The target is an archaeal protein related to the ArsR transcription regulators, and the binder is a 63-residue minibinder.

Target sequence: MSNVKKVDASKYQKLAEILGGVANSTRIAILQILTEYPEVCTCDLESALSIPQPTVTAHLHKMYERGLLKKREEWRYTYYSINPEYRKMIDAILSK

Starting design: QPPSTEEEQERAFERLDRVMRRLAESRGVGIFSEAAREAVRRLREDGLPAVLEYIRELERELQ

Structure prediction before any mutation:
């Protein structure tokens, strides 16, 4: 048989969106922290990265919208964690 | 002490946020998250006076 010639690229749209959500140095640093601290409040991330709150919040929101992160709200505090579906991929990207 | 108002609660948690941020800067990642969870637990279970006592404990750690 010849080489496979027909691949439905649309099957990989979600994965491409997830990978695009990672392709940013700030977001990679966020993921590094989240692999070490499974659930963190936005204020911990602001402090750890020395980045203004609006910038950190914008990154977290986009990562969450793409499905890369899970979010848990408890009254005035919002916590983020890595979506377990992508944990193995994230560990590989971070060379863990 | 009278029951806390929403305004008193907000002021207490603004104070808490400040002390937690300072602790996180000196003690590392995770401190803000741990303290926030404990403060909410105390508010829910024991009320605002317990949160204020917790804030004072954290402030003493900064000194």
């Amino acid at each position: 048989m010849s080489n496979v010639k027909k691949v439905d690229a649309s099957k990989y749209q979600k994965l491409a969106e997830i990978l695009g959500g990672v392709a940013n140095s700030t977001r990679i640093a966020i993921l590094q922290i989240l692999t070490e601290y499974p659930e963190v409040c936005t204020c911990d991330l602001e402090s750890a990265l020395s980045i203004p709150q609006p910038t950190v919040t914008a990154h977290l929101h986009k990562m969450y919208e793409r499905g890369l992160l899970k979010k848990r709200e408890e009254w005035r505090y919002t916590y983020y964690s890595i979506n377990p579906e992508y944990r193995k991929m994230i560990d590989a990207i971070l060379s863990k | 002490q009278p029951p806390s108002t929403e305004e008193e609660q907000e002021r207490a948690f603004e104070r808490l946020d400040r002390v937690m941020r300072r602790l996180a800067e000196s003690r590392g990642v995770g401190i803000f998250s741990e303290a926030a969870r404990e403060a909410v637990r105390r508010l829910r279970e024991d009320g605002l006076p317990a949160v204020l006592e917790y804030i004072r404990e954290l402030e003493r750690e900064l000194q």

Every structure and outcome here is a computed view of the interface, and none is a laboratory result.

The binder's first helix lies against target W75, R76 and Y77, with F13 touching all three. In the following loop, binder V29 rests on target Y37 and A48. The second helix starts at target C41, C43 and D44, then runs along the strands bearing target E74, Y77 and Y79.

## Candidate 1: F13I/D17V

The F13I/D17V variant is predicted to be detrimental. No reliable pose emerges, so the starting design stays. Binder F13 covers target W75, R76 and Y77, while binder D17 forms a salt bridge with R76 and a hydrogen bond with Y77. Losing the ring, the carboxylate or both could be responsible.

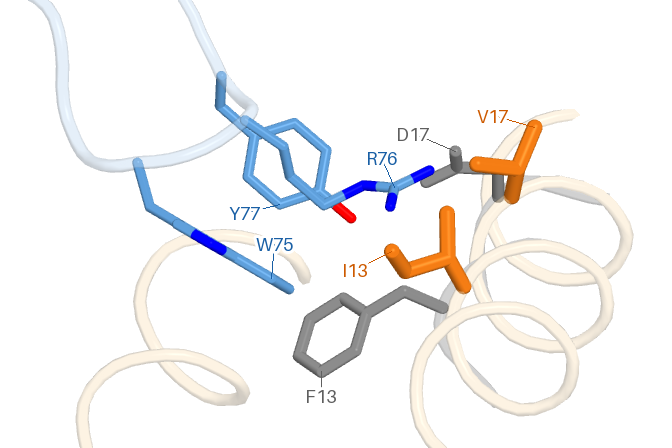
F13I/D17V overlaid on the earlier pose near target W75, R76 and Y77, with old side chains gray, new ones orange and target residues blue. Only one of the repeated predictions is pictured each time, with dashes for its possible hydrogen bonds; the text counts only contacts that most of the models share.

## Candidate 2: Q9R/V29I

With Q9R/V29I, the binder outperforms the starting design in the model. Binder R9 lies against target W75 as glutamine did. Binder I29 keeps target Y37 and A48, and its extra carbon reaches target I33. Fuller hydrophobic packing is a plausible cause, though neither change is tested alone. This becomes the working design.

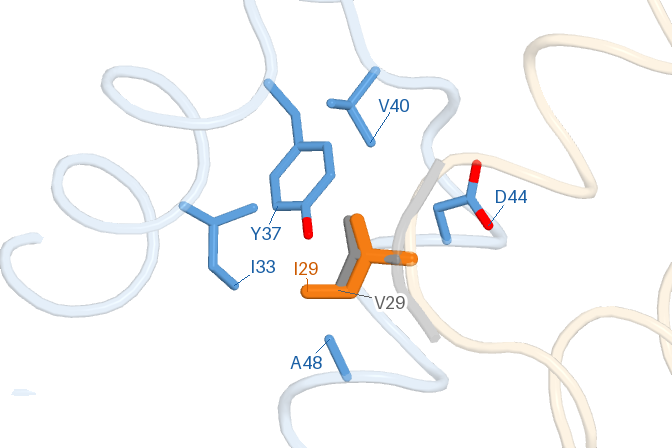
V29I among target I33, Y37, V40, D44 and A48.

## Candidate 3: E14D/M20K/S33T

With E14D/M20K/S33T applied, binding is expected to stay about the same. Binder D14 gains a salt bridge to target R76, and binder T33 adds contact with target V40. However, binder K20 only grazes target Y77, where methionine packed, and binder F32 shifts from that ring toward target D44. Gains and losses may cancel, and the changes are set aside.

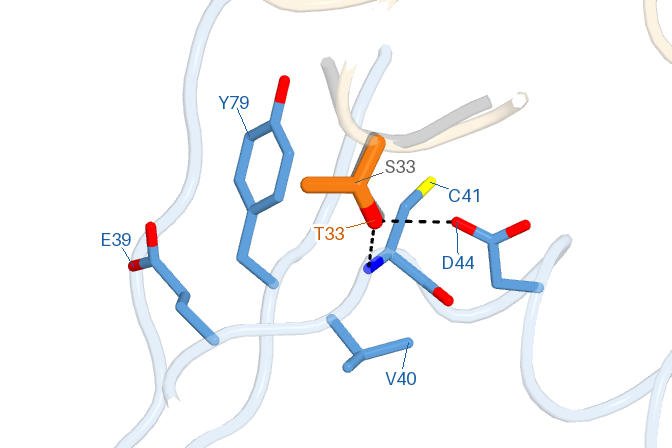
S33T beside target E39, V40, C41, D44 and Y79.

## Candidate 4: S33T/A36P

Mutant S33T/A36P shows diminished predicted binding and no dependable pose, so it is dropped. In the working design, binder S33 hydrogen-bonds to target C41 and D44, and binder A36 sits against target Y77. Proline lacks an amide hydrogen and could distort the helix, but its effect cannot be separated from the threonine's.

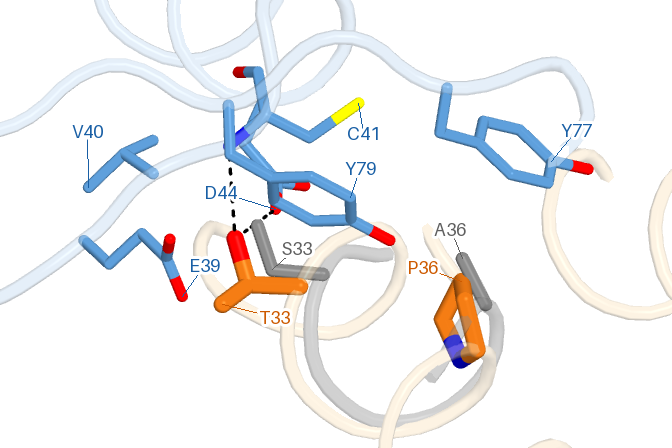
S33T/A36P with target E39, V40, C41, D44, Y77 and Y79.

## Candidate 5: S33T

S33T alone is computed to be detrimental and is not kept. Threonine retains serine's hydroxyl, yet the model cannot place this binder with confidence. The same change is tolerated in candidate 3, which suggests that its effect depends on other binder residues.

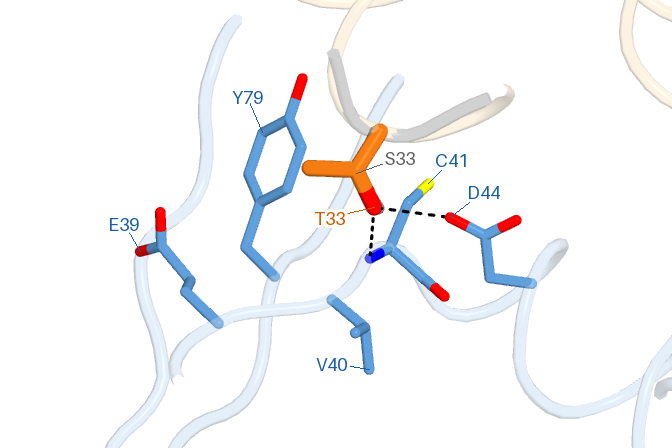
S33T near target E39, V40, C41, D44 and Y79.

## Candidate 6: M20K

The M20K binder is predicted to underperform the working design, which stays. Its pose is uncertain. Lysine brings a charge to where methionine lay against target Y77, but that alone cannot explain the result, since candidate 3 accommodates it.

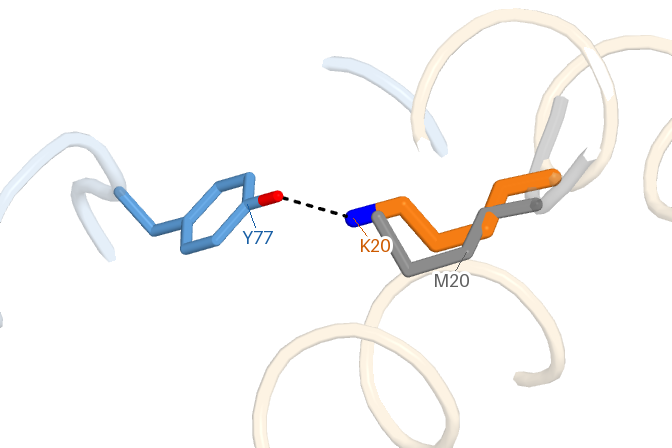
M20K next to target Y77.

## Candidate 7: F32Q

With F32Q applied, binding is predicted to be greatly enhanced. Phenylalanine packed against target C41, C43 and Y77. Glutamine gives up C41 and Y77, but lies along target C43 and D44, keeps the backbone hydrogen bond to D44, and adds hydrogen bonds to the C43 backbone and target S47. This site apparently rewards an amide that can pair with its polar groups. The change joins the working design.

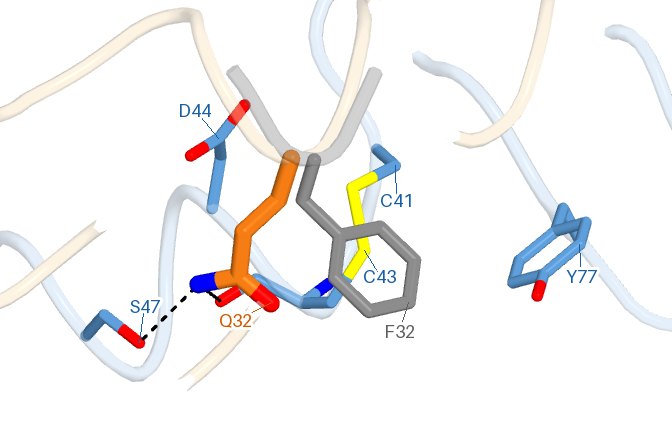
F32Q among target C41, C43, D44, S47 and Y77.

## Candidate 8: G30K/R37V

Mutant G30K/R37V has sharply diminished binding in the model, with no trustworthy pose, and is discarded. Binder G30 hydrogen-bonds through its backbone to target D44, and binder R37 pairs with target E39 while lying on target Y79. Valine cannot form that salt bridge, and lysine may strain a turn suited to glycine. Either could matter.

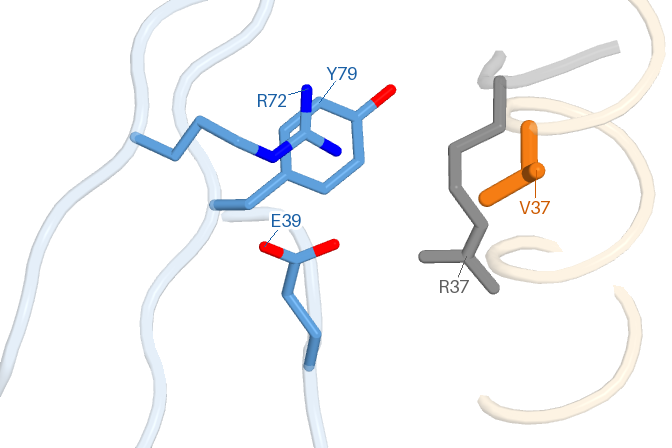
R37V overlaid on the earlier pose, with target E39, R72 and Y79.

## Candidate 9: I29M/S33R

The I29M/S33R variant is predicted to be strongly detrimental and is not adopted. It finds no convincing placement. Arginine is probably too long for the spot where the binder's serine bonds to target C41 and D44, though methionine may also fit target I33, Y37 and A48 less well than isoleucine.

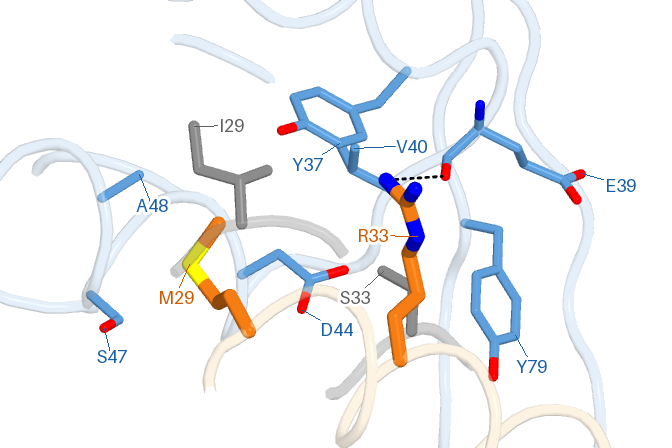
S33R/I29M with target Y37, E39, V40, D44, S47, A48 and Y79.

## Candidate 10: A36V

With A36V, the modelled binder falls far behind the working design, so alanine stays. Valine touches target Y79 as well as Y77, but binder R37 loses its packing on Y79 and binder V40 leaves Y77. The branched side chain seems to wedge its neighbours away from the two tyrosines.

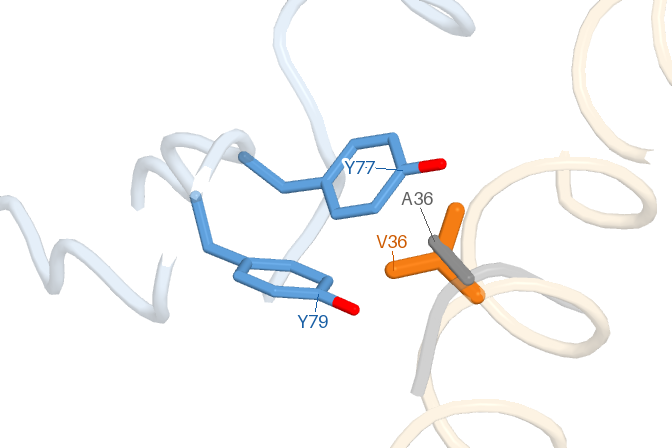
A36V against target Y77 and Y79.

## Candidate 11: E14D/M20K/S33T

With E14D/M20K/S33T applied again, now alongside binder Q32, predicted binding is enhanced. Binder D14 bridges to target R76, and binder T33 keeps serine's hydrogen bonds while packing against target V40 and Y79. This time binder K20 and D17 both settle on target Y77, although binder R37 loses a backbone hydrogen bond to target Y79.

Removing the phenylalanine at binder position 32 may have left room around Y77. All three changes enter the working design, and the credit belongs to the set.

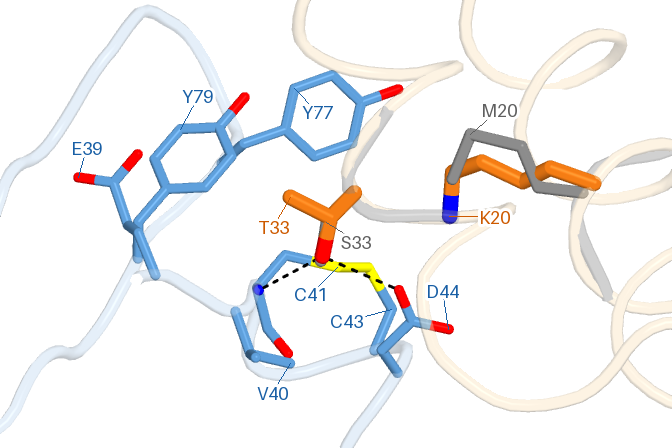
S33T and M20K with target E39, V40, C41, C43, D44, Y77 and Y79.

## Candidate 12: E10M/F13W/L16H

Mutant E10M/F13W/L16H is expected to bind much more weakly and is dropped. Binder W13 keeps phenylalanine's three partners, H16 gains a hydrogen bond to target Y77, and M10 makes no lasting contact. Meanwhile binder D14 loses its salt bridge to target R76 and binder D17 its packing on Y77, suggesting that the new rings shift the first helix.

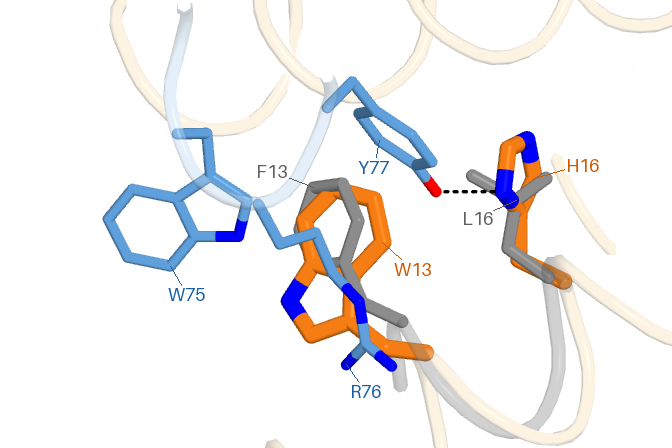
F13W/L16H beside target W75, R76 and Y77.

## Candidate 13: Q32F/T33S

The double reversion Q32F/T33S is computed to be highly detrimental, so the working design stands. Phenylalanine touches only target D44, forfeiting glutamine's hydrogen bonds to target C43, D44 and S47. Serine keeps its hydrogen bonds but loses the packing on target V40 and Y79. This agrees with candidate 7, though both reversions may contribute.

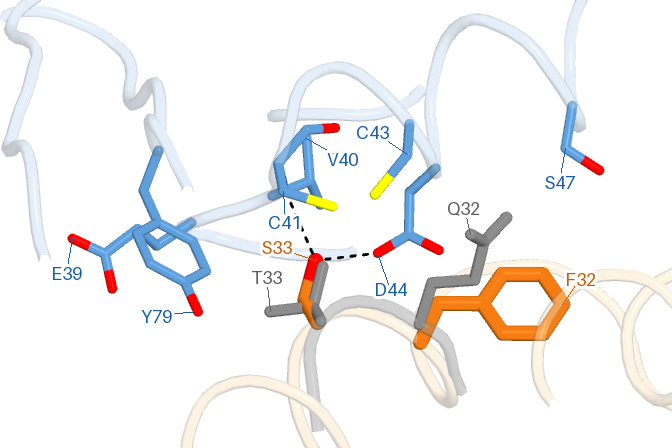
Q32F/T33S with target E39, V40, C41, C43, D44, S47 and Y79.

## Candidate 14: F13W/R37L/R44K

The F13W/R37L/R44K binder is predicted to underperform by a wide margin and is not kept. Binder K44 preserves the salt bridge to target E74. Binder L37 still lies on target Y79 but cannot pair with target E39, binder W13 misses target W75, and binder V40 slips off target Y77. As in candidate 8, the lost arginine is one suspect among several changes.

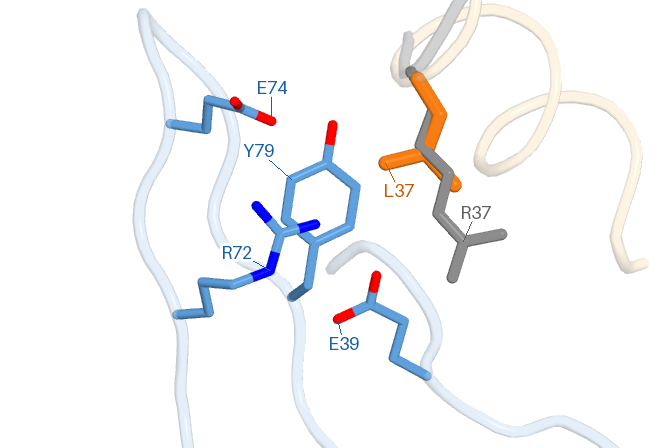
R37L near target E39, R72, E74 and Y79.

## Candidate 15: E10R/I29E

With E10R/I29E applied, binding is presumably much reduced, and the pair is discarded. Binder position 10 only brushes target R76 with either residue. Binder E29 gains a hydrogen bond to target Y37, but loses target I33 and brings its negative charge near target E36. An acid seems poorly suited to this largely hydrophobic patch.

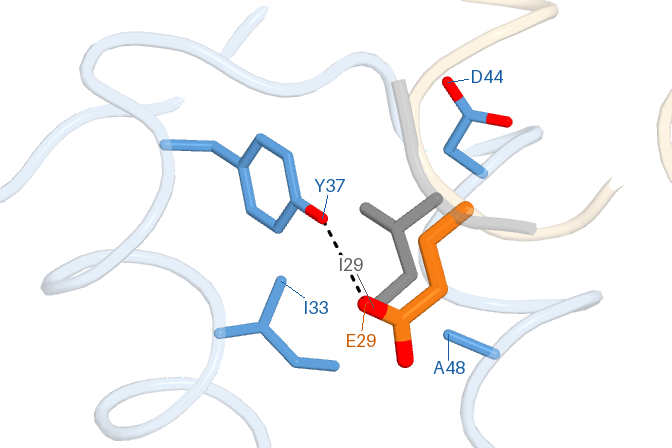
I29E with target I33, Y37, D44 and A48.

## Candidate 16: I31F/V40I

Mutant I31F/V40I preserves predicted binding. Binder position 31 hardly meets target D44 before or after, which may explain why it accepts a ring. Binder I40 keeps target E74 and Y77 and also reaches W75. The added contact brings no clear advantage, so the working design is unchanged.

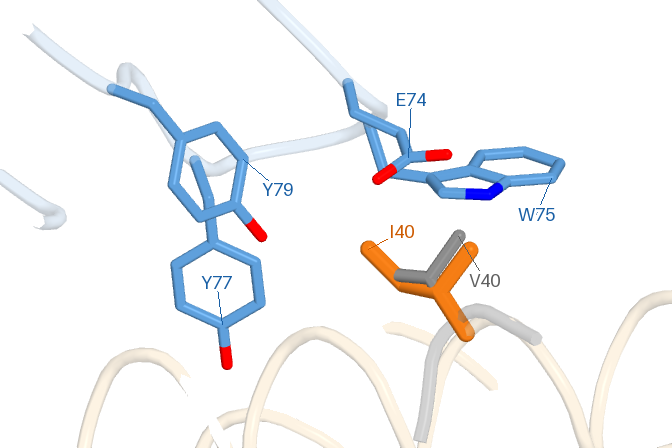
V40I beside target E74, W75, Y77 and Y79.

## Candidate 17: G28N

The G28N variant is predicted to be very detrimental, so glycine stays. Binder G28 skims target D44 and asparagine skims target Y37, a difference too small to explain the result. The loop may depend on glycine's backbone freedom.

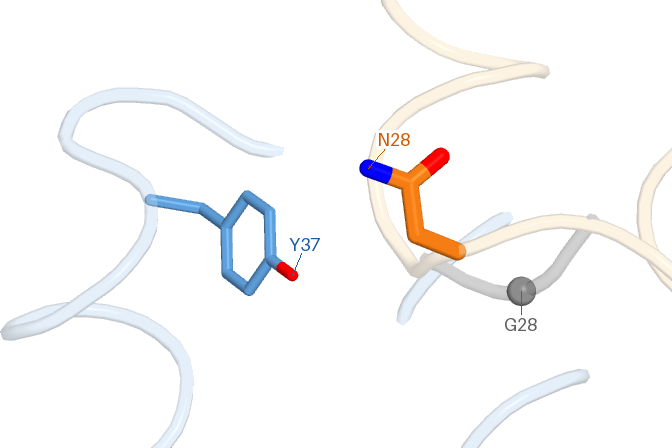
G28N near target Y37.

## Candidate 18: R9M/I31L/Q32R

With R9M/I31L/Q32R, the binder trails the working design by far in the model, and the changes are left out. Binder M9 packs against target W75, and L31 remains peripheral. Binder R32 keeps all of glutamine's contacts and adds a salt bridge to target E46. Binder K20 loses its packing on target Y77, but the contacts do not otherwise account for so large a drop.

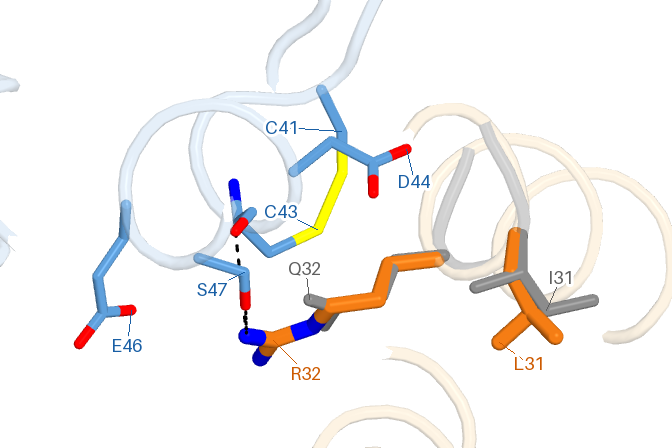
Q32R/I31L with target C41, C43, D44, E46 and S47.

## The resulting design

The best design overall is candidate 11, carrying Q9R/E14D/M20K/V29I/F32Q/S33T. It has a confidently modelled interface and is predicted to bind far better than the start.

Final sequence: QPPSTEEERERAFDRLDRVKRRLAESRGIGIQTEAAREAVRRLREDGLPAVLEYIRELERELQ

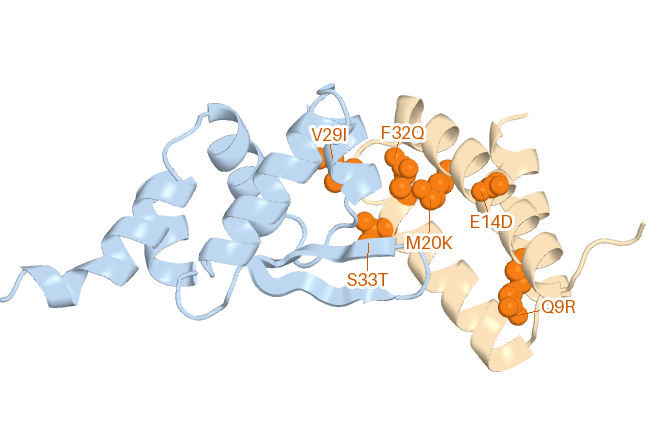
The final complex, with the target pale blue, the binder pale orange and side chains that differ from the start as orange spheres.

## What this target wants

The predictions favor a compact polar anchor around target C41, C43, D44 and S47. Glutamine at binder position 32 gives the clearest single gain. Position 33 suits a small hydroxyl side chain, with threonine favored only in the company of binder D14, K20 and Q32.

Around target W75, R76 and Y77, the favored binder has phenylalanine at 13, aspartates at 14 and 17 facing the arginine, and lysine at 20 lying on the tyrosine. Binder position 29 suits isoleucine against target I33, Y37 and A48. Along the second helix, arginines at 37 and 44 meet target E39 and E74, alanine at 36 permits a close approach, and 40 accepts valine or isoleucine.

The predictions argue against added bulk at binder position 36 and against replacing glycine 28. Less certainly, because these changes came in groups, they disfavor tryptophan at 13, an acid at 29, arginine at 32 or 33, and the loss of G30 or R37. An extra contact is a poor guide by itself, since several candidates gain one while their neighbours lose hold of target Y77.